# Substitutions in a nanobody against a phage tail assembly protein

The surface covered by this nanobody (VHH) lay across helices, strands and loops of a phage tail assembly protein from Burkholderiaceae, and it mixed charged, polar and nonpolar side chains. Every structure and binding outcome here came from a prediction, and none was measured.

Target sequence: MNQPDEKTIPLRKPVKLGSGESEVVYDKLPLREPTAGELDKATSTGGSNIGIGITLIHLVSGLPKSAVEKLSQRDFAEANEYLAGFTDDGPTASAT

Starting nanobody: EVQLVESGGGLVQAGGSLRLSCVASGITISGDSMAWYRQPPGNERDWVATILDDFTRYADSVKGRFTVSRDNAKNTLYLQMNSLEPEDTATYYCWDDEHEIWGQGTLVTVSS

Folding the sequences together gives this model.
């Protein structure tokens, strides 16, 4: 599995927040390996499995949580697939 | 009325420090994911720092120089900016992610 330490996903559907002069456009999603603390925070506050993914992407990318909530399904799935790659290959997987 | 109001911006010499404040009214910010963004003149609004409970995260360009913090008793978010550079010149905005609101912004100008 090709699992780079960081990956910037170009968004198929850029996300826009606000309007006019306060409009912010996100056309890419910079990701990196989450810390254990970020994983813990996401799982403790996320509610649903989708909500956990939204919180984790928010924490690792810096995009507002509301912007992450507006990601297209295909972009959201690609982000989660990248992030899941760290847990599949974790060299510290506990024997206990 | 729900609003975020930034203050503390101004003109400062390179190498100087400023502390920005973002006072929330009509909402309680305790437990919310809050962030600072900045918009340099003629550029897009860029992420600066995020705080959620005890978790903080910083853009690489400000790491080690800026510190985000929150005082729940005062319902206020802070950004301590040290070792300021001309590249830090921007309008700084406070964002509350839970309520999806921006502040009005406070201008920081760093002169060489």
């Amino acid at each position: 599995m090709n699992q780079p330490d960081e990956k910037t996903i170009p968004l198929r559907k850029p996300v826009k927040l606000g309007s006019g002069e306060s409009e912010v456009v996100y056309d890419k999603l910079p990701l990196r390996e989450p810390t254990a603390g970020e994983l813990d925070k996401a799982t403790s506050t996320g509610g649903s499995n989708i909500g956990i993914g939204i919180t984790l992407i928010h924490l690792v990318s810096g995009l507002p949580k509301s912007a992450v909530e507006k990601l297209s399904q295909r972009d959201f799935a690609e982000a989660n697939e990248y992030l899941a790659g760290f847990t599949d290959d974790g060299p510290t997987a506990s024997a206990t | 009325e729900v609003q975020l109001v930034e203050s503390g911006g101004g003109l400062v010499q390179a190498g100087g420090s400023l502390r920005l404040s973002c006072v929330a009214s009509g909402i309680t910010i305790s437990g919310d994911s809050m962030a600072w963004y900045r918009q340099p003149p003629g550029n897009e609004r860029d992420w600066v720092a995020t705080i959620l409970d005890d978790f903080t995260r910083y853009a690489d360009s400000v790491k080690g120089r800026f510190t985000v913090s929150r005082d729940n008793a005062k319902n206020t978010l802070y950004l301590q900016m040290n070792s300021l550079e001309p590249e830090d010149t921007a309008t700084y905005y406070c964002w509350d992610d839970e309520h999806e609101i921006w502040g009005q912004g406070t201008l920081v100008t760093v002169s060489s």

Numbering runs sequentially along each chain and follows no antibody scheme. Target residues are always labelled as such, and all others belong to the nanobody. Each trial was made on the baseline, meaning the best design up to that point.

## Trial 1: L52->M/F55->D/W95->L

Two substitutions fell in CDR2 and the third, at position 95, in CDR3. The starting nanobody could not be placed reliably on the target, so the old residues had no assignable contacts.

The calculation favored the variant, which became the baseline. D55 formed a salt bridge with target K41, L95 rested against target L17 and P64, and M52 had no consistent partner. Charge pairing and nonpolar fit may both have helped, though their contributions could not be separated.

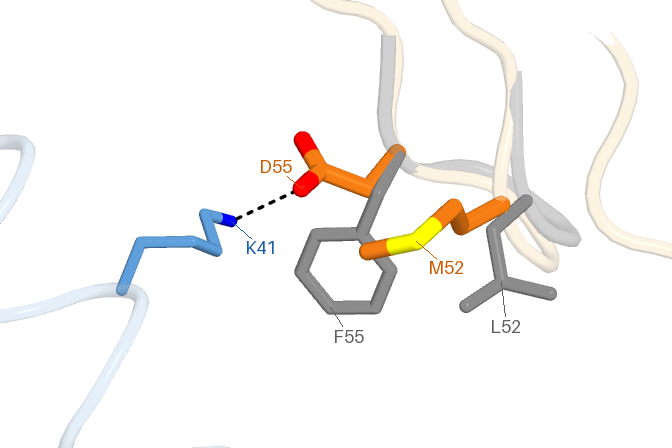
F55->D and L52->M near target K41, with the old binder overlaid on the new pose, old side chains in gray, new ones in orange and target residues in blue. Dashes in these pictures mark polar contacts in a single prediction; a bond that most other predictions lack is treated as absent in the text.

## Trial 2: T50->V/L95->K/E100->D

T50 in CDR2 grazed target H58, and L95 lay against target L17 and P64. E100 in CDR3 touched target L17 and S66 and formed a salt bridge with target K70.

The predicted effect was strongly negative, and no reliable complex emerged. A lysine on a nonpolar patch was a plausible cause, but either of the other substitutions could have contributed.

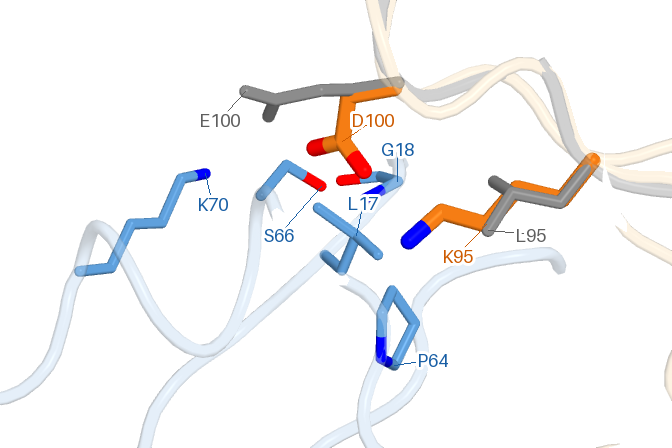
E100->D and L95->K overlaid on the earlier pose, with target L17, P64, S66 and K70.

## Trial 3: I29->F

I29 in CDR1, which had no lasting contact with the target, was exchanged for an aromatic residue. Predicted binding was essentially unchanged, and the baseline kept isoleucine. Phenylalanine found no partner either, presumably because this position lay outside the interface.

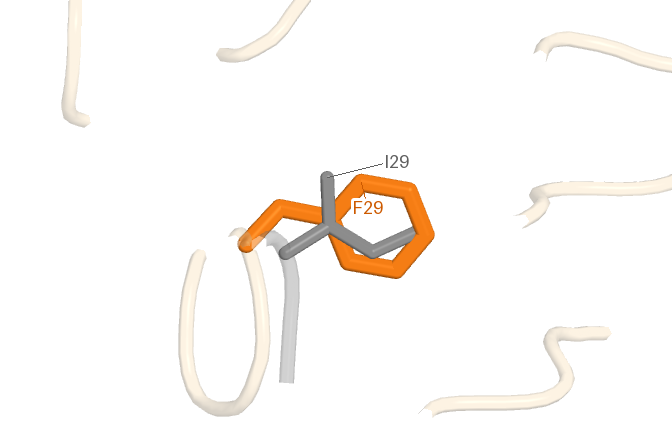
I29->F, with no target residue near enough to be drawn.

## Trial 4: D97->E

D97 in CDR3 sat against target P64 and K65. It hydrogen-bonded to the backbone of target K65 and S66, and to that serine's side chain.

Glutamate was heavily disfavored by the calculation, and the variant had no dependable placement. Since the charge was preserved, the extra methylene probably made it harder to seat the carboxylate against the target backbone.

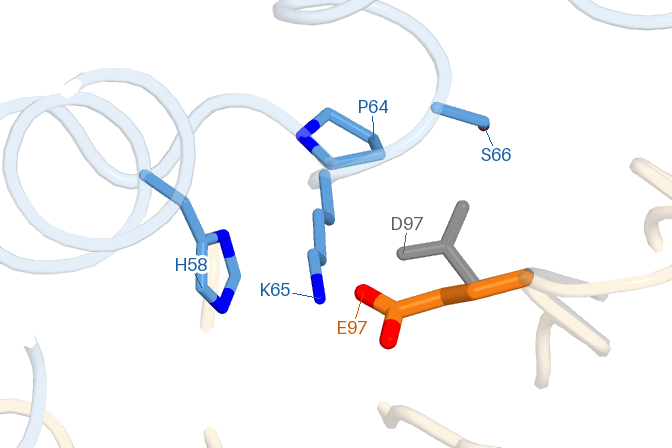
D97->E overlaid on the earlier pose, with target H58, P64, K65 and S66.

## Trial 5: T50->L/D97->W/E100->G

These substitutions replaced the threonine brushing target H58, the aspartate bonded to target K65 and S66, and the glutamate paired with target K70.

The variant was expected to be a much weaker binder, and its position on the target was unresolved. Removing two carboxylates beside target lysines probably hurt, although no single substitution could be blamed.

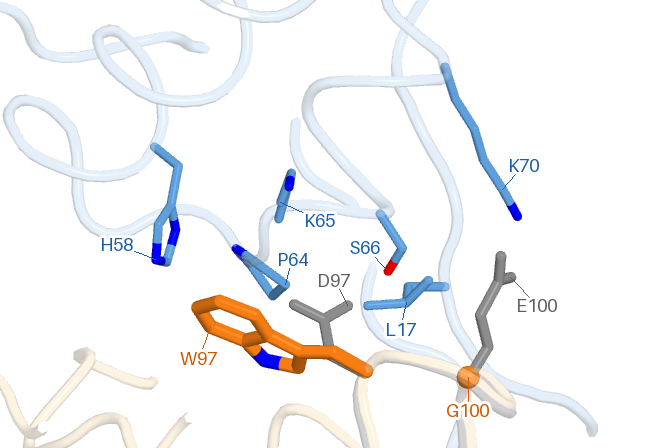
D97->W and E100->G overlaid on the earlier pose, with target L17, K65, S66 and K70.

## Trial 6: R57->Q

R57 in CDR2 lay against target K41 and L59. Glutamine in its place was predicted to boost binding greatly and was carried forward.

Q57 kept both neighbors. Elsewhere, framework W47 gained contact with target H58, T50 hydrogen-bonded to the same histidine, and M52 reached target K65, while D97 lost touch with target P64. Removing a long, positive side chain from beside a lysine likely relieved repulsion and let the surrounding surface settle closer.

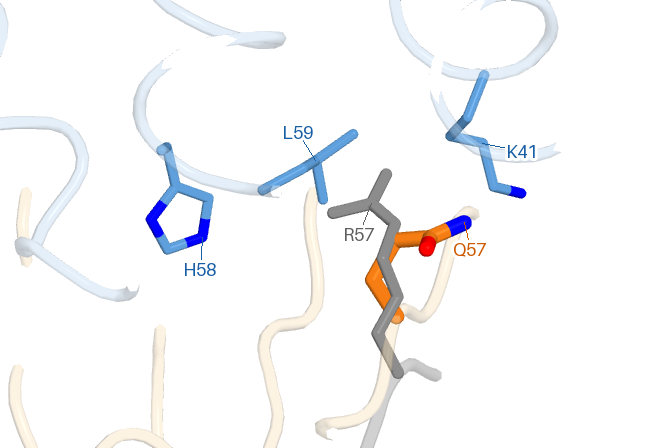
R57->Q with target K41, H58 and L59.

## Trial 7: D97->E

The same substitution returned on the baseline carrying Q57, where D97 touched and hydrogen-bonded to target K65 and S66. The predicted effect was negative, so aspartate stayed.

This time the complex held, with E97 reproducing those contacts and E100 gaining a backbone-to-backbone hydrogen bond with target G18. However, T50 lost its bond to target H58, M52 left target K65, and Q57 left target L59. The longer side chain apparently kept its own bonds at the cost of displacing CDR2.

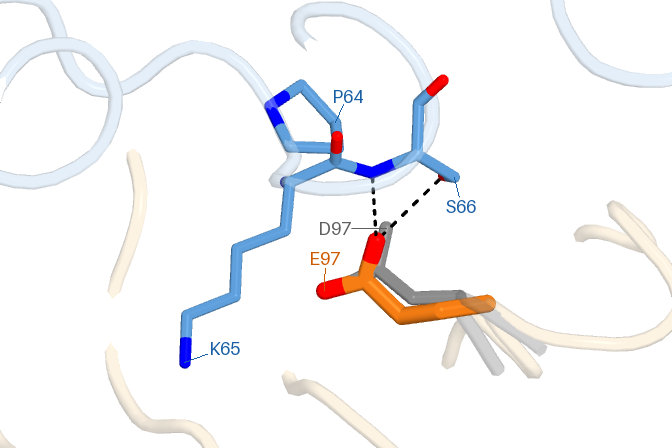
D97->E with target P64, K65 and S66.

## Trial 8: T50->R/T56->W/D97->L

T50 hydrogen-bonded to target H58, T56 in CDR2 skimmed target K41, and D97 held target K65 and S66.

The calculation strongly disfavored the combination and gave no trustworthy arrangement of the two proteins. Leucine's side chain could not replace aspartate's hydrogen bonds, and the two bulky CDR2 residues may have added crowding.

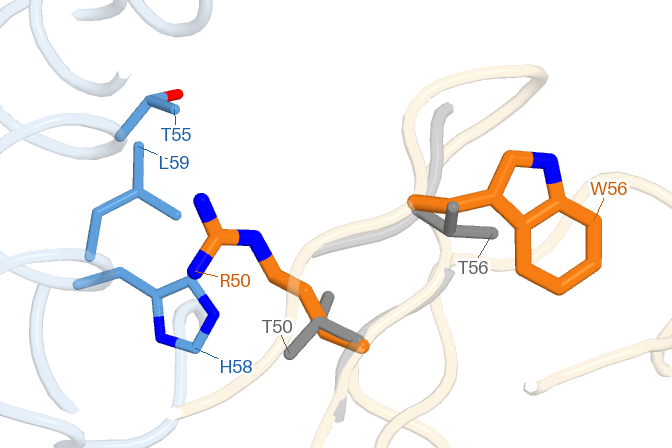
T50->R and T56->W overlaid on the earlier pose, with target T55, H58 and L59.

## Trial 9: Q57->N

Q57, in contact with target K41 and L59, was shortened by one methylene. The result was expected to be a stronger binder and became the baseline.

N57 retained both contacts and added a hydrogen bond to target K41. A shorter neutral side chain may simply have fitted this space better, so the new bond was not necessarily the cause.

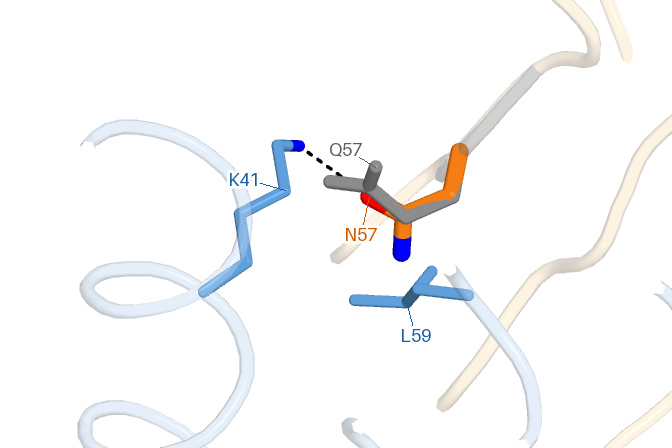
Q57->N with target K41 and L59.

## Trial 10: D97->Y

Tyrosine replaced the aspartate that hydrogen-bonded to target K65 and S66. This was predicted to diminish binding sharply, and no credible complex remained. Backbone amides at the start of a helix often welcome a compact carboxylate, a role that a large neutral ring probably could not fill.

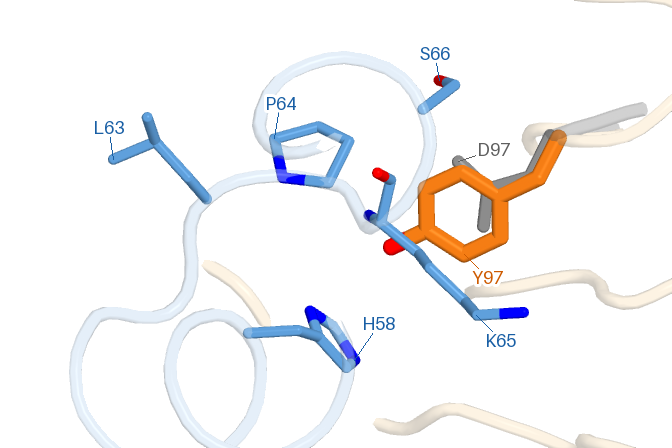
D97->Y overlaid on the earlier pose, with target H58, L63, P64, K65 and S66.

## Trial 11: N57->I

N57 touched target K41 and L59 and hydrogen-bonded to the lysine. With isoleucine, the predicted effect was about neutral, and the baseline retained asparagine.

I57 kept both neighbors without the hydrogen bond. T56 also lost its backbone bond to target K41, while D55 gained contact with target T45. This suggested that compact size and lack of positive charge mattered more at position 57 than hydrogen bonding.

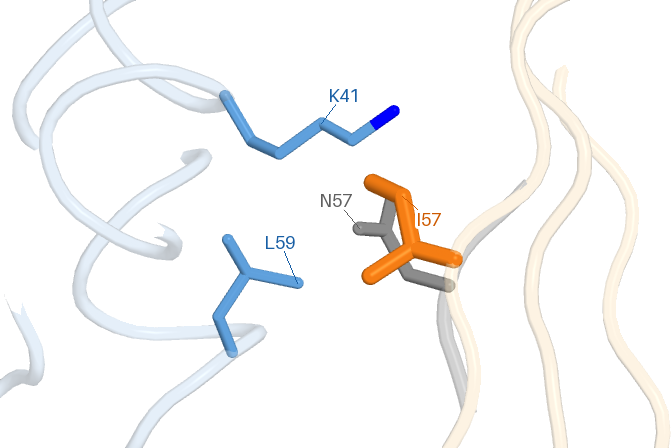
N57->I with target K41 and L59.

## Trial 12: D55->E

D55, which formed the salt bridge with target K41, was lengthened with its charge intact. The calculation had no real preference, so D55 remained.

E55 only brushed target K41 and T45. A close salt bridge thus seemed dispensable, perhaps because a negative charge near the lysine was enough.

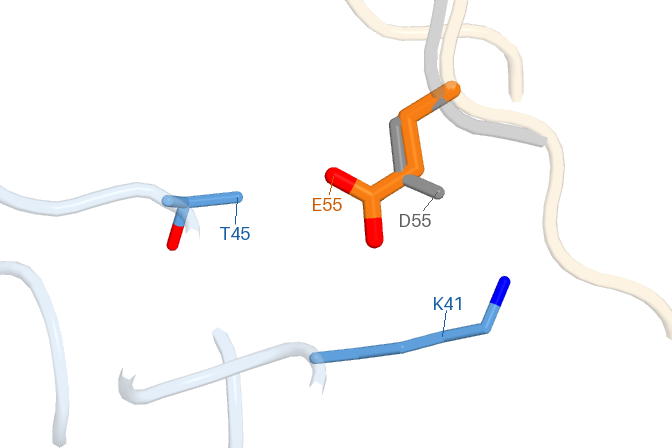
D55->E with target K41 and T45.

## Trial 13: L95->M

L95 nestled against target L17 and P64. The methionine variant was expected to be a weaker binder and was dropped.

M95 still touched target P64 but no longer met target L17. Branched leucine probably spanned the two nonpolar residues better than the slender, flexible methionine did.

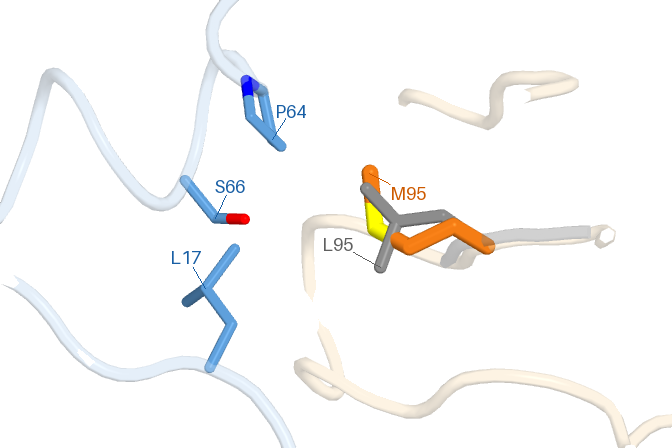
L95->M with target L17, P64 and S66.

## Trial 14: D55->Y

The aspartate paired with target K41 gave way to a neutral aromatic residue. The predicted effect was large and negative.

Y55 lay against target K41 and L59, M52 shifted from target K65 to target K41, and D97 regained target P64. Meanwhile, W47 lost contact with target H58 and L59. The missing charge, the ring's bulk or both likely disturbed the fit well beyond position 55.

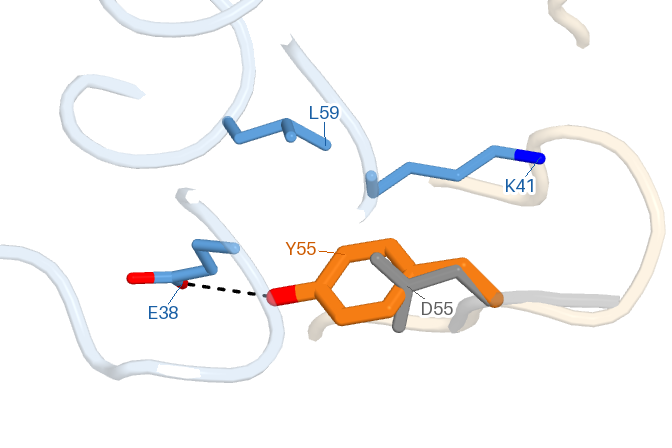
D55->Y with target E38, K41 and L59, the old binder overlaid on the new pose.

## Trial 15: N57->E/D97->Y/E100->R

N57 hydrogen-bonded to target K41, D97 did so to target K65 and S66, and E100 paired with target K70.

Together, the substitutions were predicted to diminish binding severely, leaving no well-defined complex. D97->Y had already done that alone, so little could be learned about the other two, although arginine near target K70 may have added repulsion.

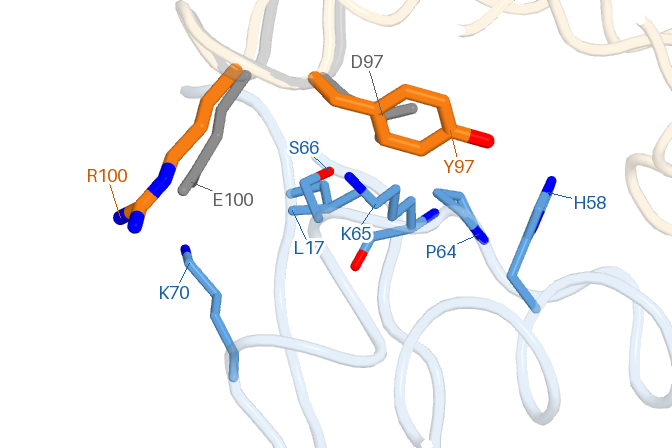
D97->Y and E100->R overlaid on the earlier pose, with target L17, K65, S66 and K70.

## Trial 16: D97->L

D97, with its hydrogen bonds to target K65 and S66, was replaced by a nonpolar residue of similar shape. Leucine was strongly disfavored by the calculation, and the nanobody could not be placed with confidence. Shape alone appeared insufficient, which pointed to the carboxylate itself.

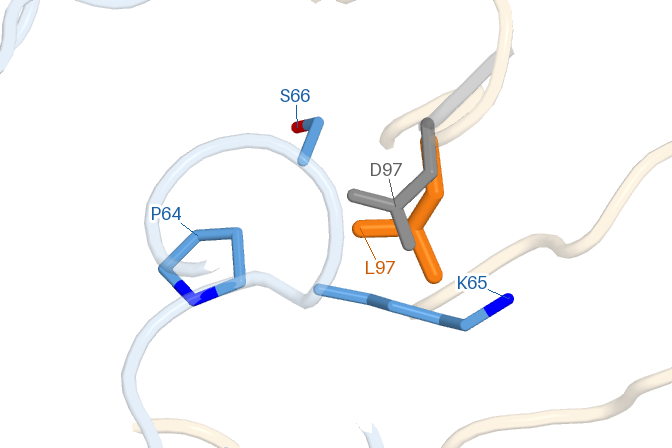
D97->L overlaid on the earlier pose, with target P64, K65 and S66.

## The final design: L52->M/F55->D/R57->N/W95->L

The best design was the one from trial 9, which was expected to be a much stronger binder than the starting nanobody.

Final sequence: EVQLVESGGGLVQAGGSLRLSCVASGITISGDSMAWYRQPPGNERDWVATIMDDDTNYADSVKGRFTVSRDNAKNTLYLQMNSLEPEDTATYYCLDDEHEIWGQGTLVTVSS

Its confidently modelled interface also drew on the framework. Y37 hydrogen-bonded to the backbone of target G62 and touched target P64, and E44 formed a salt bridge with target K28. W47 covered target H58, L59 and G62, while W102 lay over target L17, V24 and P64.

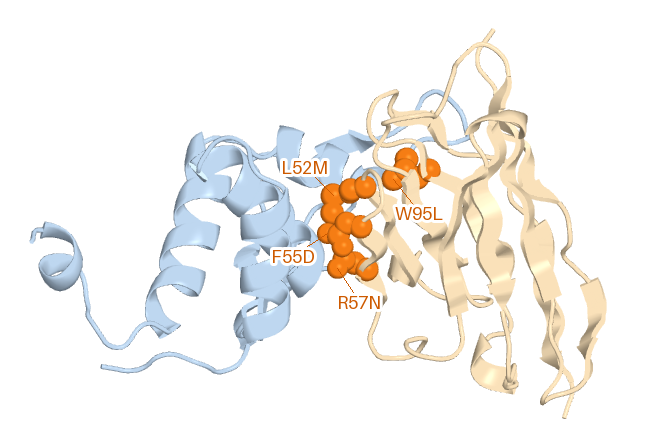
The whole final complex, with the target in pale blue, the binder in pale orange and side chains that differ from the start as orange spheres.

## What this target wanted from a binder

The predictions most clearly favored aspartate at position 97, facing target K65 and S66. Tyrosine, leucine and even glutamate were substitutions to avoid there. At position 95, leucine suited the nonpolar patch of target L17 and P64 better than methionine did.

Around target K41, the predictions favored an acidic residue of either length at position 55 over tyrosine. At position 57 they favored a compact neutral residue, asparagine or isoleucine, with glutamine behind and arginine far behind.

T50 against target H58, M52 against target K65, E100 against target K70 and the framework contacts completed the modelled interface, but none was tested alone. Overall, the predictions favored acidic groups near the target's lysines and closely fitting nonpolar side chains on its leucines and proline, without added bulk at the polar contacts.